# Reading a Nanobody Interface, One Substitution at a Time

The target is the plasmid stabilization protein from Idiomarina, and the binder is a nanobody. Residues in both are numbered sequentially along the chains shown.

Target sequence: MKPLTFHPNVAHEVGAAYHWYESHAKGLGDDFFSELEASYKVISEYPEAWPTFYSRFKRYVLNWFPFSIIFSVKGDSIFVIAVINNRRKPGYWHSRAQ

Starting nanobody sequence: EVQLQASGGGLVQAGGSLRLSCAASGSDFYSYKMAWYRQSPGKERELVAKSIFGLTTYADSVKGRFTISNDAAKNTVDLQMNSLKPEDTAVYYCNAGLLLLYIPGSGNYNVWGQGTQVTVSS

Modelled complex:
């Protein structure tokens, strides 16, 4: 199992989504964050099981919320470059990859 | 390794106030979720107050009386408890969630402090 590290913008993405969901229903933000945490565990256990999505990055699609975790495997760790809203234009995170 | 230490409990008369403090030890501790829970004998542990991404939430039983606050410079989260009632008597626990780090099999992601006893006499 490999640890996950995160691009700095991910905090803003997750925080914004959390606030939006929690403002619409008590506990909905918590549910969103809980699925993200469960997804991190799955990615950590099976990092190679996901198809290459763009360049060197893989995409994990959440089951209950319209979000995806975009990540790459870097040796003995995993780098999450974005947690993206599936309803936004694709590729707005590509500049983070340099 | 991140560890939490809760302090500030004690005995107080009804109507009084206490300030609980939860200090994190360890380097570069970042928390996007800080919470206070409490547990009375024979009852389940219940959420009292939480702060996640700056959004504060309170149990209905403590709204208007308790205030959670963060001090990033001291790396603490405090719970100011005013207008205390005998029903507030419990062991109080702090909890922290780390959002921008995942270490498999680690407790780093959901860290609990040791409890501090609060006793409110009538």
């Amino acid at each position: 199992m490999k640890p996950l590290t995160f691009h700095p913008n991910v905090a803003h993405e997750v925080g914004a989504a959390y606030h939006w969901y929690e403002s619409h229903a008590k506990g909905l933000g918590d549910d969103f964050f809980s699925e993200l945490e469960a997804s991190y565990k799955v990615i950590s256990e099976y990092p190679e099981a996901w198809p290459t999505f763009y360049s060197r990055f893989k995409r994990y699609v959440l089951n209950w919320f319209p979000f995806s975790i975009i990540f790459s495997v870097k040796g003995d760790s995993i780098f999450v470059i974005a947690v993206i809203n599936n309803r936004r234009k694709p590729g707005y995170w590509h500049s983070r990859a340099q | 390794e991140v560890q939490l230490q809760a302090s500030g409990g004690g005995l107080v008369q009804a109507g009084g106030s206490l300030r609980l403090s939860c200090a994190a030890s360890g380097s570069d501790f970042y928390s996007y979720k800080m919470a206070w829970y409490r547990q009375s004998p024979g009852k389940e542990r219940e959420l009292v107050a939480k702060s996640i991404f700056g959004l504060t939430t309170y149990a209905d039983s403590v709204k208007g009386r308790f205030t959670i606050s963060n001090d990033a410079a001291k790396n603490t989260v405090d719970l100011q408890m005013n207008s205390l009632k005998p029903e507030d008597t419990a062991v109080y626990y702090c909890n922290a969630g780390l959002l921008l780090l995942y270490i498999p099999g680690s407790g780093n992601y959901n860290v609990w402090g040791q409890g501090t006893q609060v006793t409110v006499s009538s």

Nothing here has been measured in a laboratory: the structures are computed models, and each effect is judged from how a structure prediction model rates the interface.

## Trial 1: p.Leu99Ile/p.Pro104Trp

Both positions lie in CDR3 of the nanobody. In the starting design, Leu99 packs against the target's Phe33, while Pro104 rests on the target's Met1, Lys2 and Pro3. What happens when leucine becomes its branched isomer and the compact proline becomes a large aromatic?

Result: The pair is predicted to be damaging, and the starting design remains the best design so far. The model places neither new side chain with confidence, so there are no new contacts to read. Tryptophan's bulk may suit the proline's place poorly, but the two effects cannot be separated.

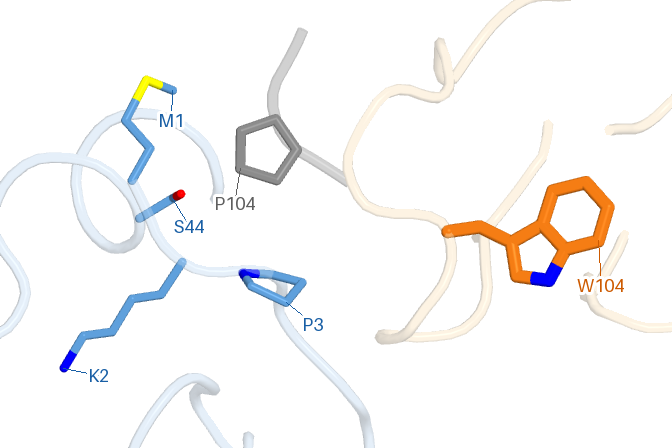
Close-up of p.Pro104Trp laid onto the earlier design's pose, with the old side chain in gray, the new one in orange and the target's Met1, Lys2, Pro3 and Ser44 in blue. Throughout, dashed lines are the polar contacts of just the one model drawn; only those that persist from model to model count as bonds in the text.

## Trial 2: p.Ser31Leu

Ser31 sits in CDR1 and has no lasting contact with the target. Can a small polar residue that touches nothing be exchanged for a greasy leucine with any effect?

Result: The substitution is predicted to be advantageous, and p.Ser31Leu is carried forward. Leu31 itself still makes no steady contact. Around it, the binder's Tyr30 and Leu99 now pack on the target's Ala11, and Tyr32 reaches the target's Phe33, while the salt bridge from the binder's Lys50 to the target's Asp30 disappears. The benefit may be indirect, through neighboring residues, but the contacts do not show how.

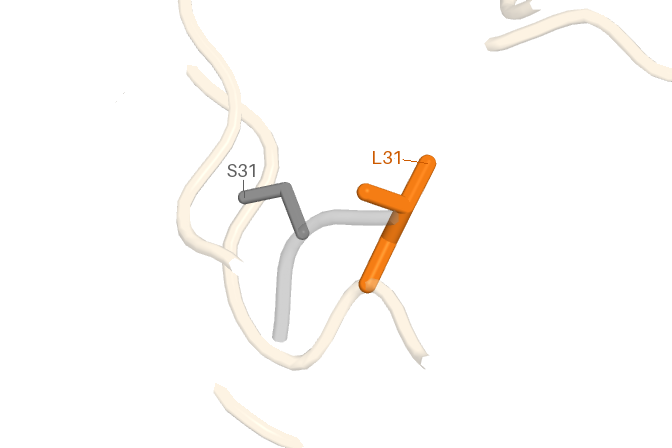
Close-up of p.Ser31Leu, where no target residue is close enough to be drawn.

## Trial 3: p.Leu99Pro

Leu99 now packs on both Ala11 and Phe33 of the target. Proline is also nonpolar, but it is smaller and stiffens the backbone. Is being nonpolar enough here?

Result: The calculation strongly disfavors this substitution, and the best design so far is unchanged. Pro99 has no reliable placement in the model. A likely reason is that proline's short ring cannot replace leucine's reach, at least in this version of the nanobody.

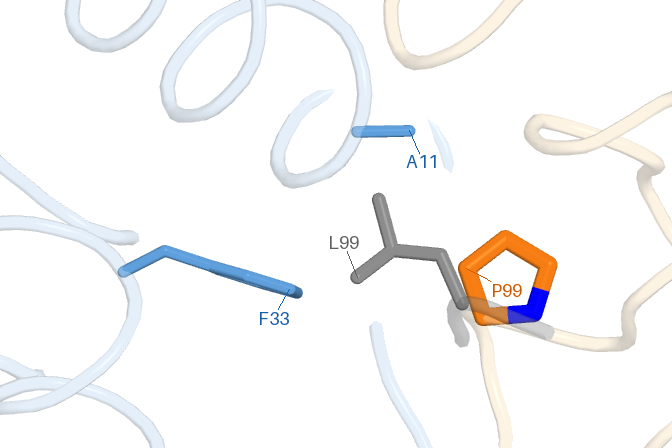
Close-up of p.Leu99Pro with the target's Ala11 and Phe33.

## Trial 4: p.Ile52Met/p.Leu100Phe

Ile52, in CDR2, packs on the target's Tyr18. Leu100, in CDR3, packs on the target's Phe6, Val10 and Ala11. Both replacements are nonpolar: one is longer and more flexible, the other aromatic. Does the interface accept them?

Result: The modelled interaction gets stronger, and both substitutions join the best design so far. Met52 keeps Tyr18 and adds the target's Phe33, whereas Phe100 only grazes Leu4, Thr5 and Phe6. The Lys50 to Asp30 salt bridge returns, while Leu99 loses Phe33 and the binder's Tyr102 loses the target's Tyr40. Methionine's extra length may explain its added contact, though the gain belongs to the pair.

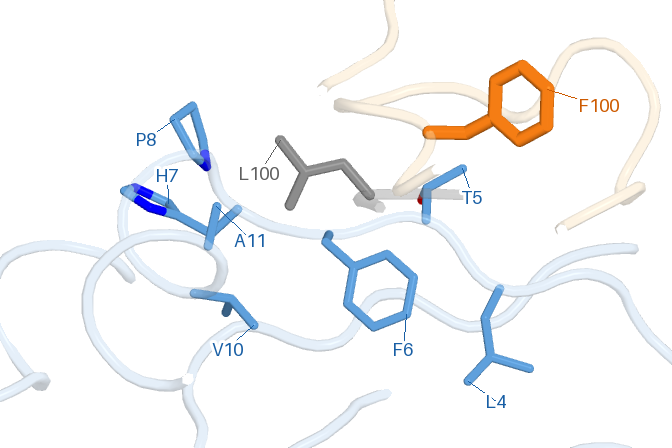
Close-up of p.Leu100Phe with the target's Leu4, Thr5, Phe6, His7, Pro8, Val10 and Ala11.

## Trial 5: p.Met52Ile/p.Leu55Phe

This trial restores isoleucine at position 52, where methionine touches the target's Tyr18 and Phe33. It also enlarges Leu55, a CDR2 residue packed on the target's Tyr18, His19 and Glu22. Would an extra aromatic ring make up for the shorter neighbor?

Result: The pair is predicted to be very harmful, so Met52 and Leu55 stay. Neither replacement is positioned with confidence. Phenylalanine may be too bulky for position 55, but reverting Met52 could contribute just as well.

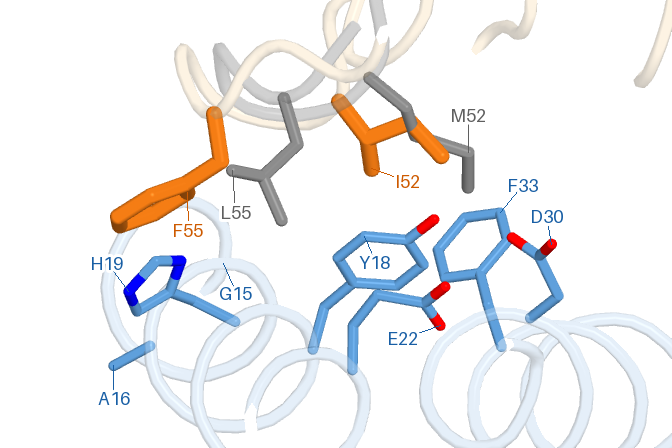
Close-up of p.Met52Ile/p.Leu55Phe with the target's Gly15, Ala16, Tyr18, His19, Glu22, Asp30 and Phe33.

## Trial 6: p.Phe53Tyr/p.Pro104Arg

Phe53, in CDR2, packs on the target's Val14, Gly15, Tyr18 and Phe33, and its backbone hydrogen bonds to His19. Pro104 currently touches the target's Pro3. How does the site take a hydroxyl group at one position and a positive charge at the other?

Result: The modelled interaction gets much weaker, and the best design so far is kept. No dependable contacts can be read for Tyr53 or Arg104. One plausible cause is the added polarity, since both old side chains sit against largely nonpolar surfaces.

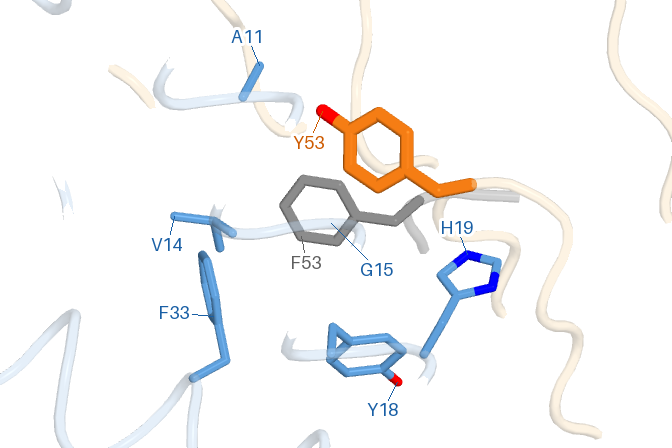
Close-up of p.Phe53Tyr laid onto the earlier design's pose, with the target's Ala11, Val14, Gly15, Tyr18, His19 and Phe33.

## Trial 7: p.Phe53Met/p.Leu99Trp

Phe53 has the same contacts as before, and Leu99 now packs on the target's Phe6 and Ala11. Here the aromatic ring leaves position 53 and a larger one arrives at position 99. Could the interface tolerate that trade?

Result: It is disfavored by a wide margin, and neither substitution is kept. Both new residues lack a trustworthy position in the model. Methionine is nonpolar but has no ring, so lost aromatic packing at position 53 may matter; tryptophan's size is an equally open explanation.

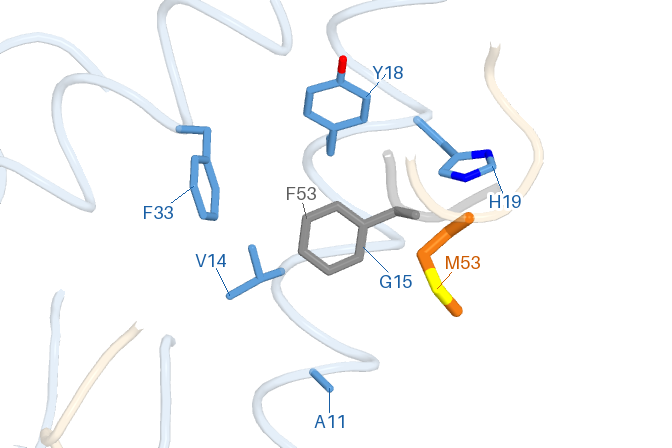
Close-up of p.Phe53Met laid onto the earlier design's pose, with the target's Ala11, Val14, Gly15, Tyr18, His19 and Phe33.

## Trial 8: p.Leu99Tyr/p.Leu101Phe

Leu99 packs on the target's Phe6 and Ala11, while Leu101, also in CDR3, only brushes Thr5, Phe6 and Pro8. Both leucines give way to aromatics. Does more ring surface help this stretch of the loop?

Result: The pair is predicted to be severely damaging, and both leucines remain. The new side chains cannot be placed with confidence. Two larger residues so close together may crowd the loop, although the model does not show which one is at fault.

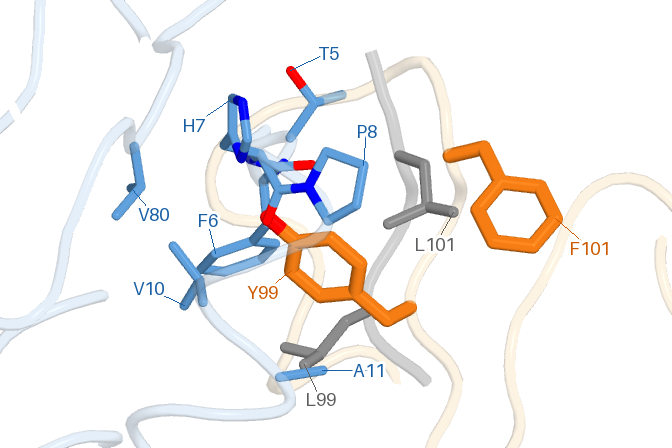
Close-up of p.Leu99Tyr/p.Leu101Phe laid onto the earlier design's pose, with the target's Thr5, Phe6, His7, Pro8, Val10, Ala11 and Val80.

## Trial 9: p.Leu99Val/p.Leu101Asp

The same two leucines are changed again, this time to a shorter nonpolar residue and to a negatively charged one. Is trimming gentler than enlarging, and can the lightly touching position 101 carry a charge?

Result: The substitutions are predicted to be harmful, and the best design so far does not change. Val99 keeps the target's Phe6 but gives up Ala11, and Asp101 has only faint contact with Leu4 and Thr5. Valine's shorter side chain fits the lost contact, while the charge may add a cost of its own.

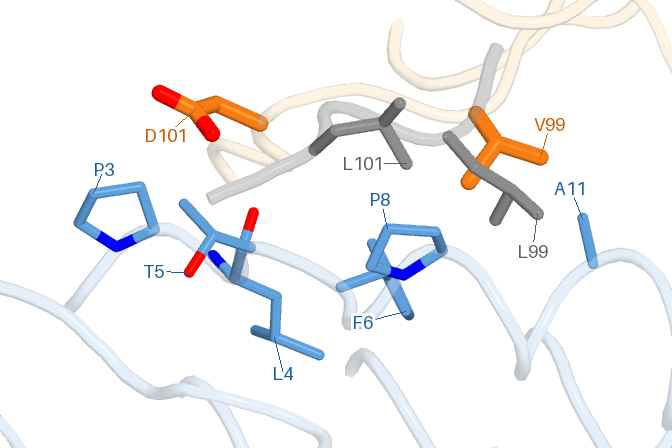
Close-up of p.Leu99Val/p.Leu101Asp with the target's Pro3, Leu4, Thr5, Phe6, Pro8 and Ala11.

## Trial 10: p.Gly107Ala/p.Tyr109Leu

These CDR3 residues have no steady contact with the target in the best design so far. One substitution adds a methyl group to glycine; the other removes an aromatic ring and its hydroxyl. Are positions without contacts free to change?

Result: Not according to the calculation, which strongly disfavors the pair; Gly107 and Tyr109 stay. The new residues have no confident placement, and the earlier contacts do not explain the drop. Losing glycine's flexibility might disturb the loop, but that remains a guess.

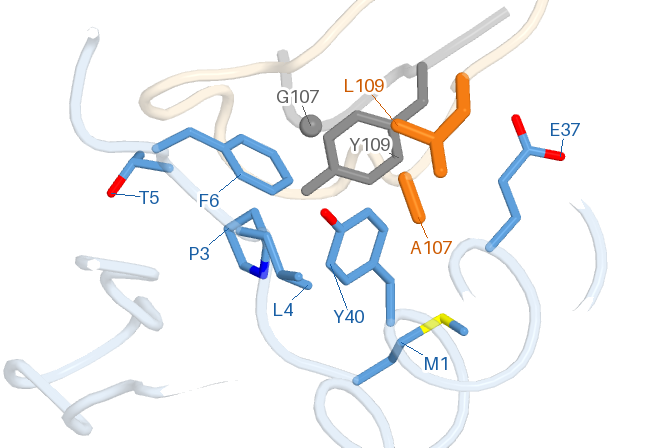
Close-up of p.Gly107Ala/p.Tyr109Leu with the target's Met1, Pro3, Leu4, Thr5, Phe6, Glu37 and Tyr40.

## Trial 11: p.Ser106Arg

Ser106, another CDR3 residue, does not touch the target steadily. Arginine is long and positively charged. Does it find a partner?

Result: The substitution is predicted to be tolerated, with essentially no change, and it is not carried forward. Arg106 makes no steady contact either. Elsewhere, the binder's Tyr102 gains the target's Phe6 and Tyr40, and Asn108 gains Tyr40, yet the prediction is no better for it. An exposed position would accept a charge in this way.

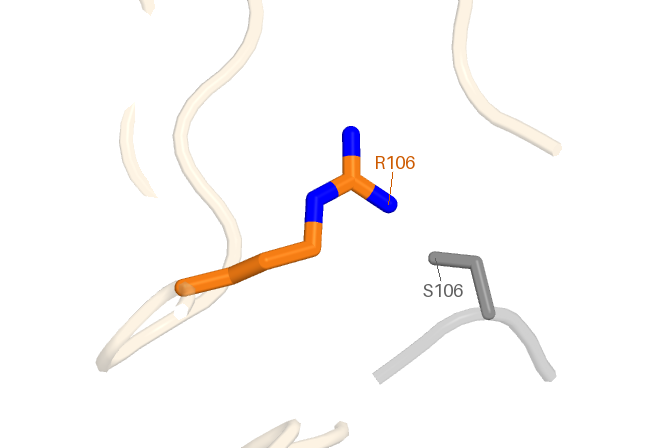
Close-up of p.Ser106Arg with the old binder laid onto the new pose, where no target residue is close enough to be drawn.

## Trial 12: p.Met52Arg/p.Tyr102Ser

Met52 packs on the target's Tyr18 and Phe33, and Tyr102, in CDR3, packs on the target's Pro8. The first becomes charged, and the second shrinks to a small polar residue. Can the interface spare both nonpolar contacts?

Result: The modelled interaction gets far weaker, and Met52 and Tyr102 are retained. Neither replacement settles into a reliable position. Losing nonpolar surface at both places is a reasonable explanation, with no way to divide the blame.

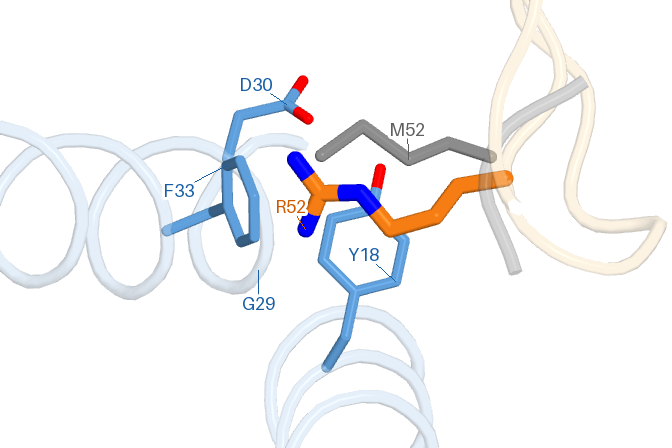
Close-up of p.Met52Arg laid onto the earlier design's pose, with the target's Tyr18, Gly29, Asp30 and Phe33.

## Trial 13: p.Leu55Val/p.Asn108Leu

Leu55 packs on the target's Tyr18, His19 and Glu22, whereas Asn108, in CDR3, has no steady contact. One side chain gets shorter, and the other changes from polar to nonpolar. What is the balance of the two?

Result: The pair is predicted to be highly advantageous, and both substitutions are carried forward. Val55 keeps only Tyr18, but Leu108 packs on the target's Phe6, Phe33, Glu37 and Tyr40. Leu99 also gains Val10 and Val14, and Tyr30 moves from Ala11 to Pro8. Leucine's nonpolar surface suits the aromatic residues it meets, which may account for much of the gain, though neither change is tested alone.

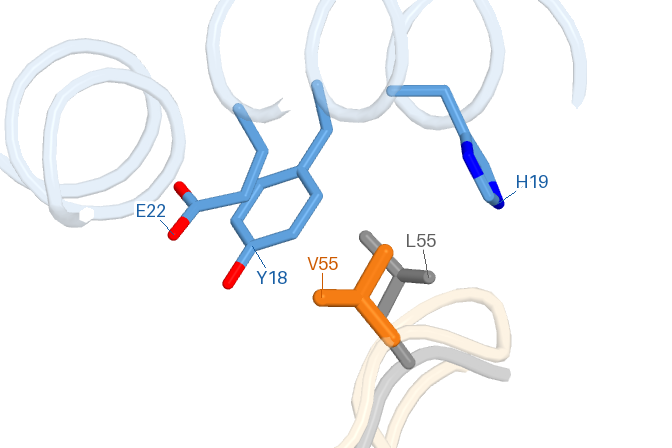
Close-up of p.Leu55Val with the target's Tyr18, His19 and Glu22.

## Trial 14: p.Leu99Pro

The substitution from Trial 3 returns in a changed setting. Leu99 now packs on the target's Phe6, Val10, Ala11 and Val14. Does proline fare as it did before?

Result: This time it is predicted to be harmless, neither clearly better nor worse, and Leu99 stays in the best design so far. Pro99 keeps only Ala11. The binder's Tyr30 returns to Ala11 from Pro8, and the backbone of Leu108 gains a hydrogen bond to the target's Glu37. The contacts of Leu108, absent in Trial 3, may make up for what proline loses.

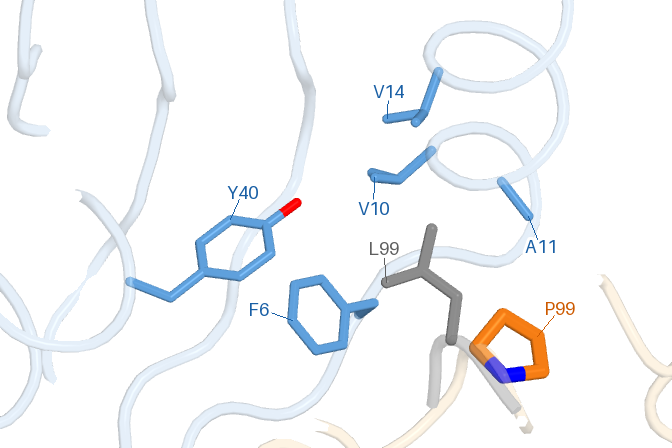
Close-up of p.Leu99Pro with the target's Phe6, Val10, Ala11, Val14 and Tyr40.

## Trial 15: p.Pro104Tyr/p.Leu108Ile

Pro104 packs on the target's Met1, Lys2 and Pro3, and Leu108 on Phe6, Phe33, Glu37 and Tyr40. Tyrosine is much larger than proline, while isoleucine only moves leucine's branch. Will the contacts survive?

Result: The calculation strongly disfavors the pair, and both old residues are kept. The whole pose shifts: Tyr104 lies loosely near the target's Thr5 and Ser77, Ile108 has no steady contact, and Leu99 loses Val10 and Val14. Tyrosine's size may be what displaces the loop, but the change of shape at position 108 cannot be excluded.

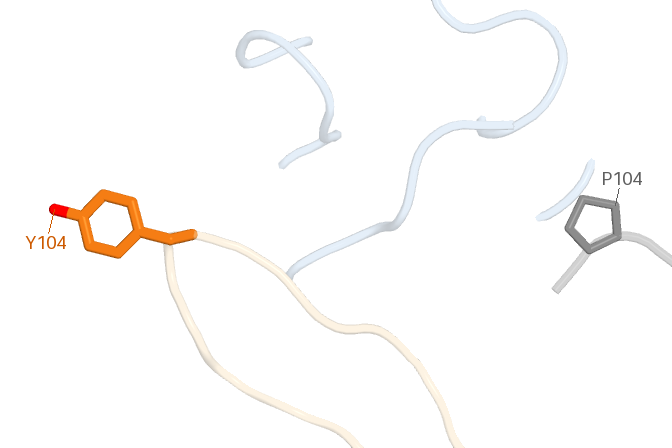
Close-up of p.Pro104Tyr with the old binder laid onto the new pose, where no target residue is close enough to be drawn.

## Trial 16: p.Tyr102Trp/p.Pro104Gly

Tyr102 shares a backbone-to-backbone hydrogen bond with the target's Leu4 and packs on Leu4, Phe6, Tyr40, Lys41 and Ser44. Pro104 still covers Met1, Lys2 and Pro3. Can a bigger aromatic beside a bare glycine hold this edge?

Result: The pair is predicted to be profoundly damaging, so Tyr102 and Pro104 remain. Trp102 has only a marginal contact with Pro3, Gly104 has none that lasts, and Leu99 again loses Val10 and Val14. Glycine offers no side chain to replace proline's packing, which may be part of the cause.

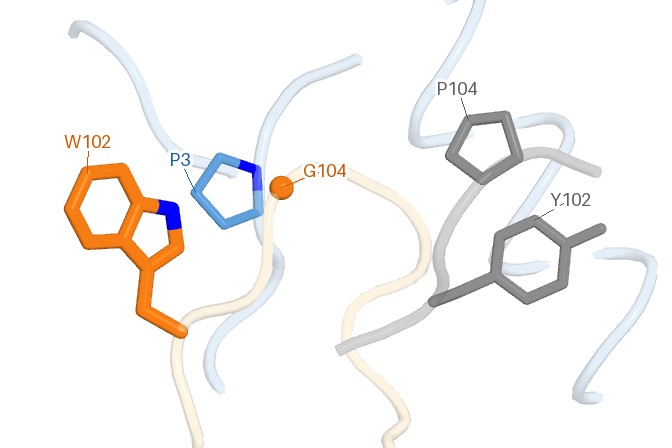
Close-up of p.Tyr102Trp/p.Pro104Gly with the old binder laid onto the new pose, with the target's Pro3.

## Trial 17: p.Gly54Ser/p.Tyr102Phe

Gly54, in CDR2, lightly touches the target's His19, and Tyr102 has the contacts just described. Phenylalanine keeps tyrosine's ring and drops only the hydroxyl. Is the ring sufficient?

Result: The modelled interaction gets much weaker, and neither substitution is kept. Ser54 touches His19 as lightly as glycine did, but the pose shifts, and Phe102 packs on the target's His7, Pro8 and Phe79 instead. The missing hydroxyl may matter, although the serine cannot be ruled out.

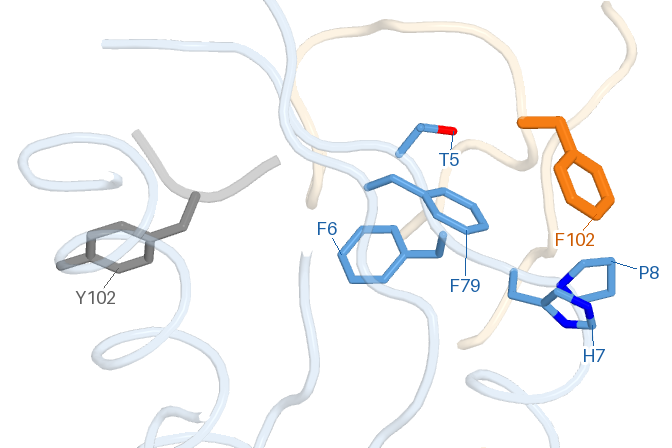
Close-up of p.Tyr102Phe with the old binder laid onto the new pose, with the target's Thr5, Phe6, His7, Pro8 and Phe79.

## The best design overall

The best design is the one reached in Trial 13, carrying p.Ser31Leu/p.Ile52Met/p.Leu55Val/p.Leu100Phe/p.Asn108Leu. It is predicted to be far better than the starting design, with moderate confidence in its modelled interface.

Final nanobody sequence: EVQLQASGGGLVQAGGSLRLSCAASGSDFYLYKMAWYRQSPGKERELVAKSMFGVTTYADSVKGRFTISNDAAKNTVDLQMNSLKPEDTAVYYCNAGLLFLYIPGSGLYNVWGQGTQVTVSS

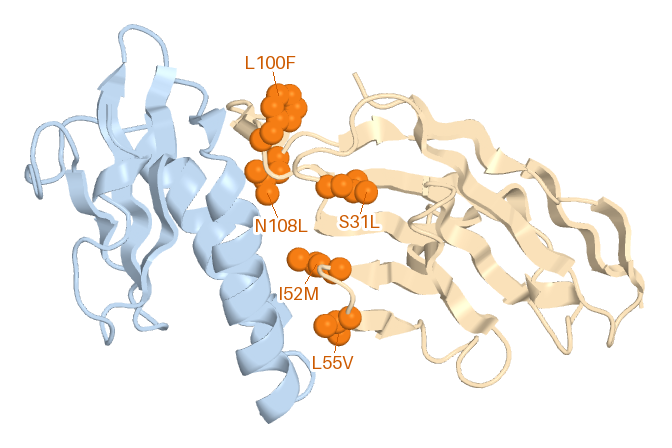
The whole final complex, with the target in pale blue, the binder in pale orange and the side chains that differ from the start as orange spheres.

## What this target wants from a binder

The predictions favor a largely nonpolar binder surface against the target's Phe6, Val10, Ala11, Val14, Tyr18, Phe33 and Tyr40. In CDR2, they favor phenylalanine at position 53 and a long, flexible methionine at 52, with compact valine accepted at 55. In CDR3, leucine at 108 meets several of the target's aromatics, tyrosine at 102 lies along Leu4 and Tyr40, and proline at 104 covers the target's first residues.

Every replacement tried at 53, 102 and 104 is disfavored, but always within a pair, so these preferences are strong hints rather than isolated effects. Position 99 depends on its surroundings: leucine is the safe choice, and proline is harmful before the changes of Trial 13 but harmless after them.

The predictions advise against placing charge or extra bulk among these nonpolar contacts. They also caution that a residue without contacts is not always free to change: position 106 tolerates arginine and position 31 gains from leucine, yet changing 107 and 109 together is harmful. Finally, the binder's Lys63 lies near the target's Lys26, a pairing of like charges that no trial here addresses.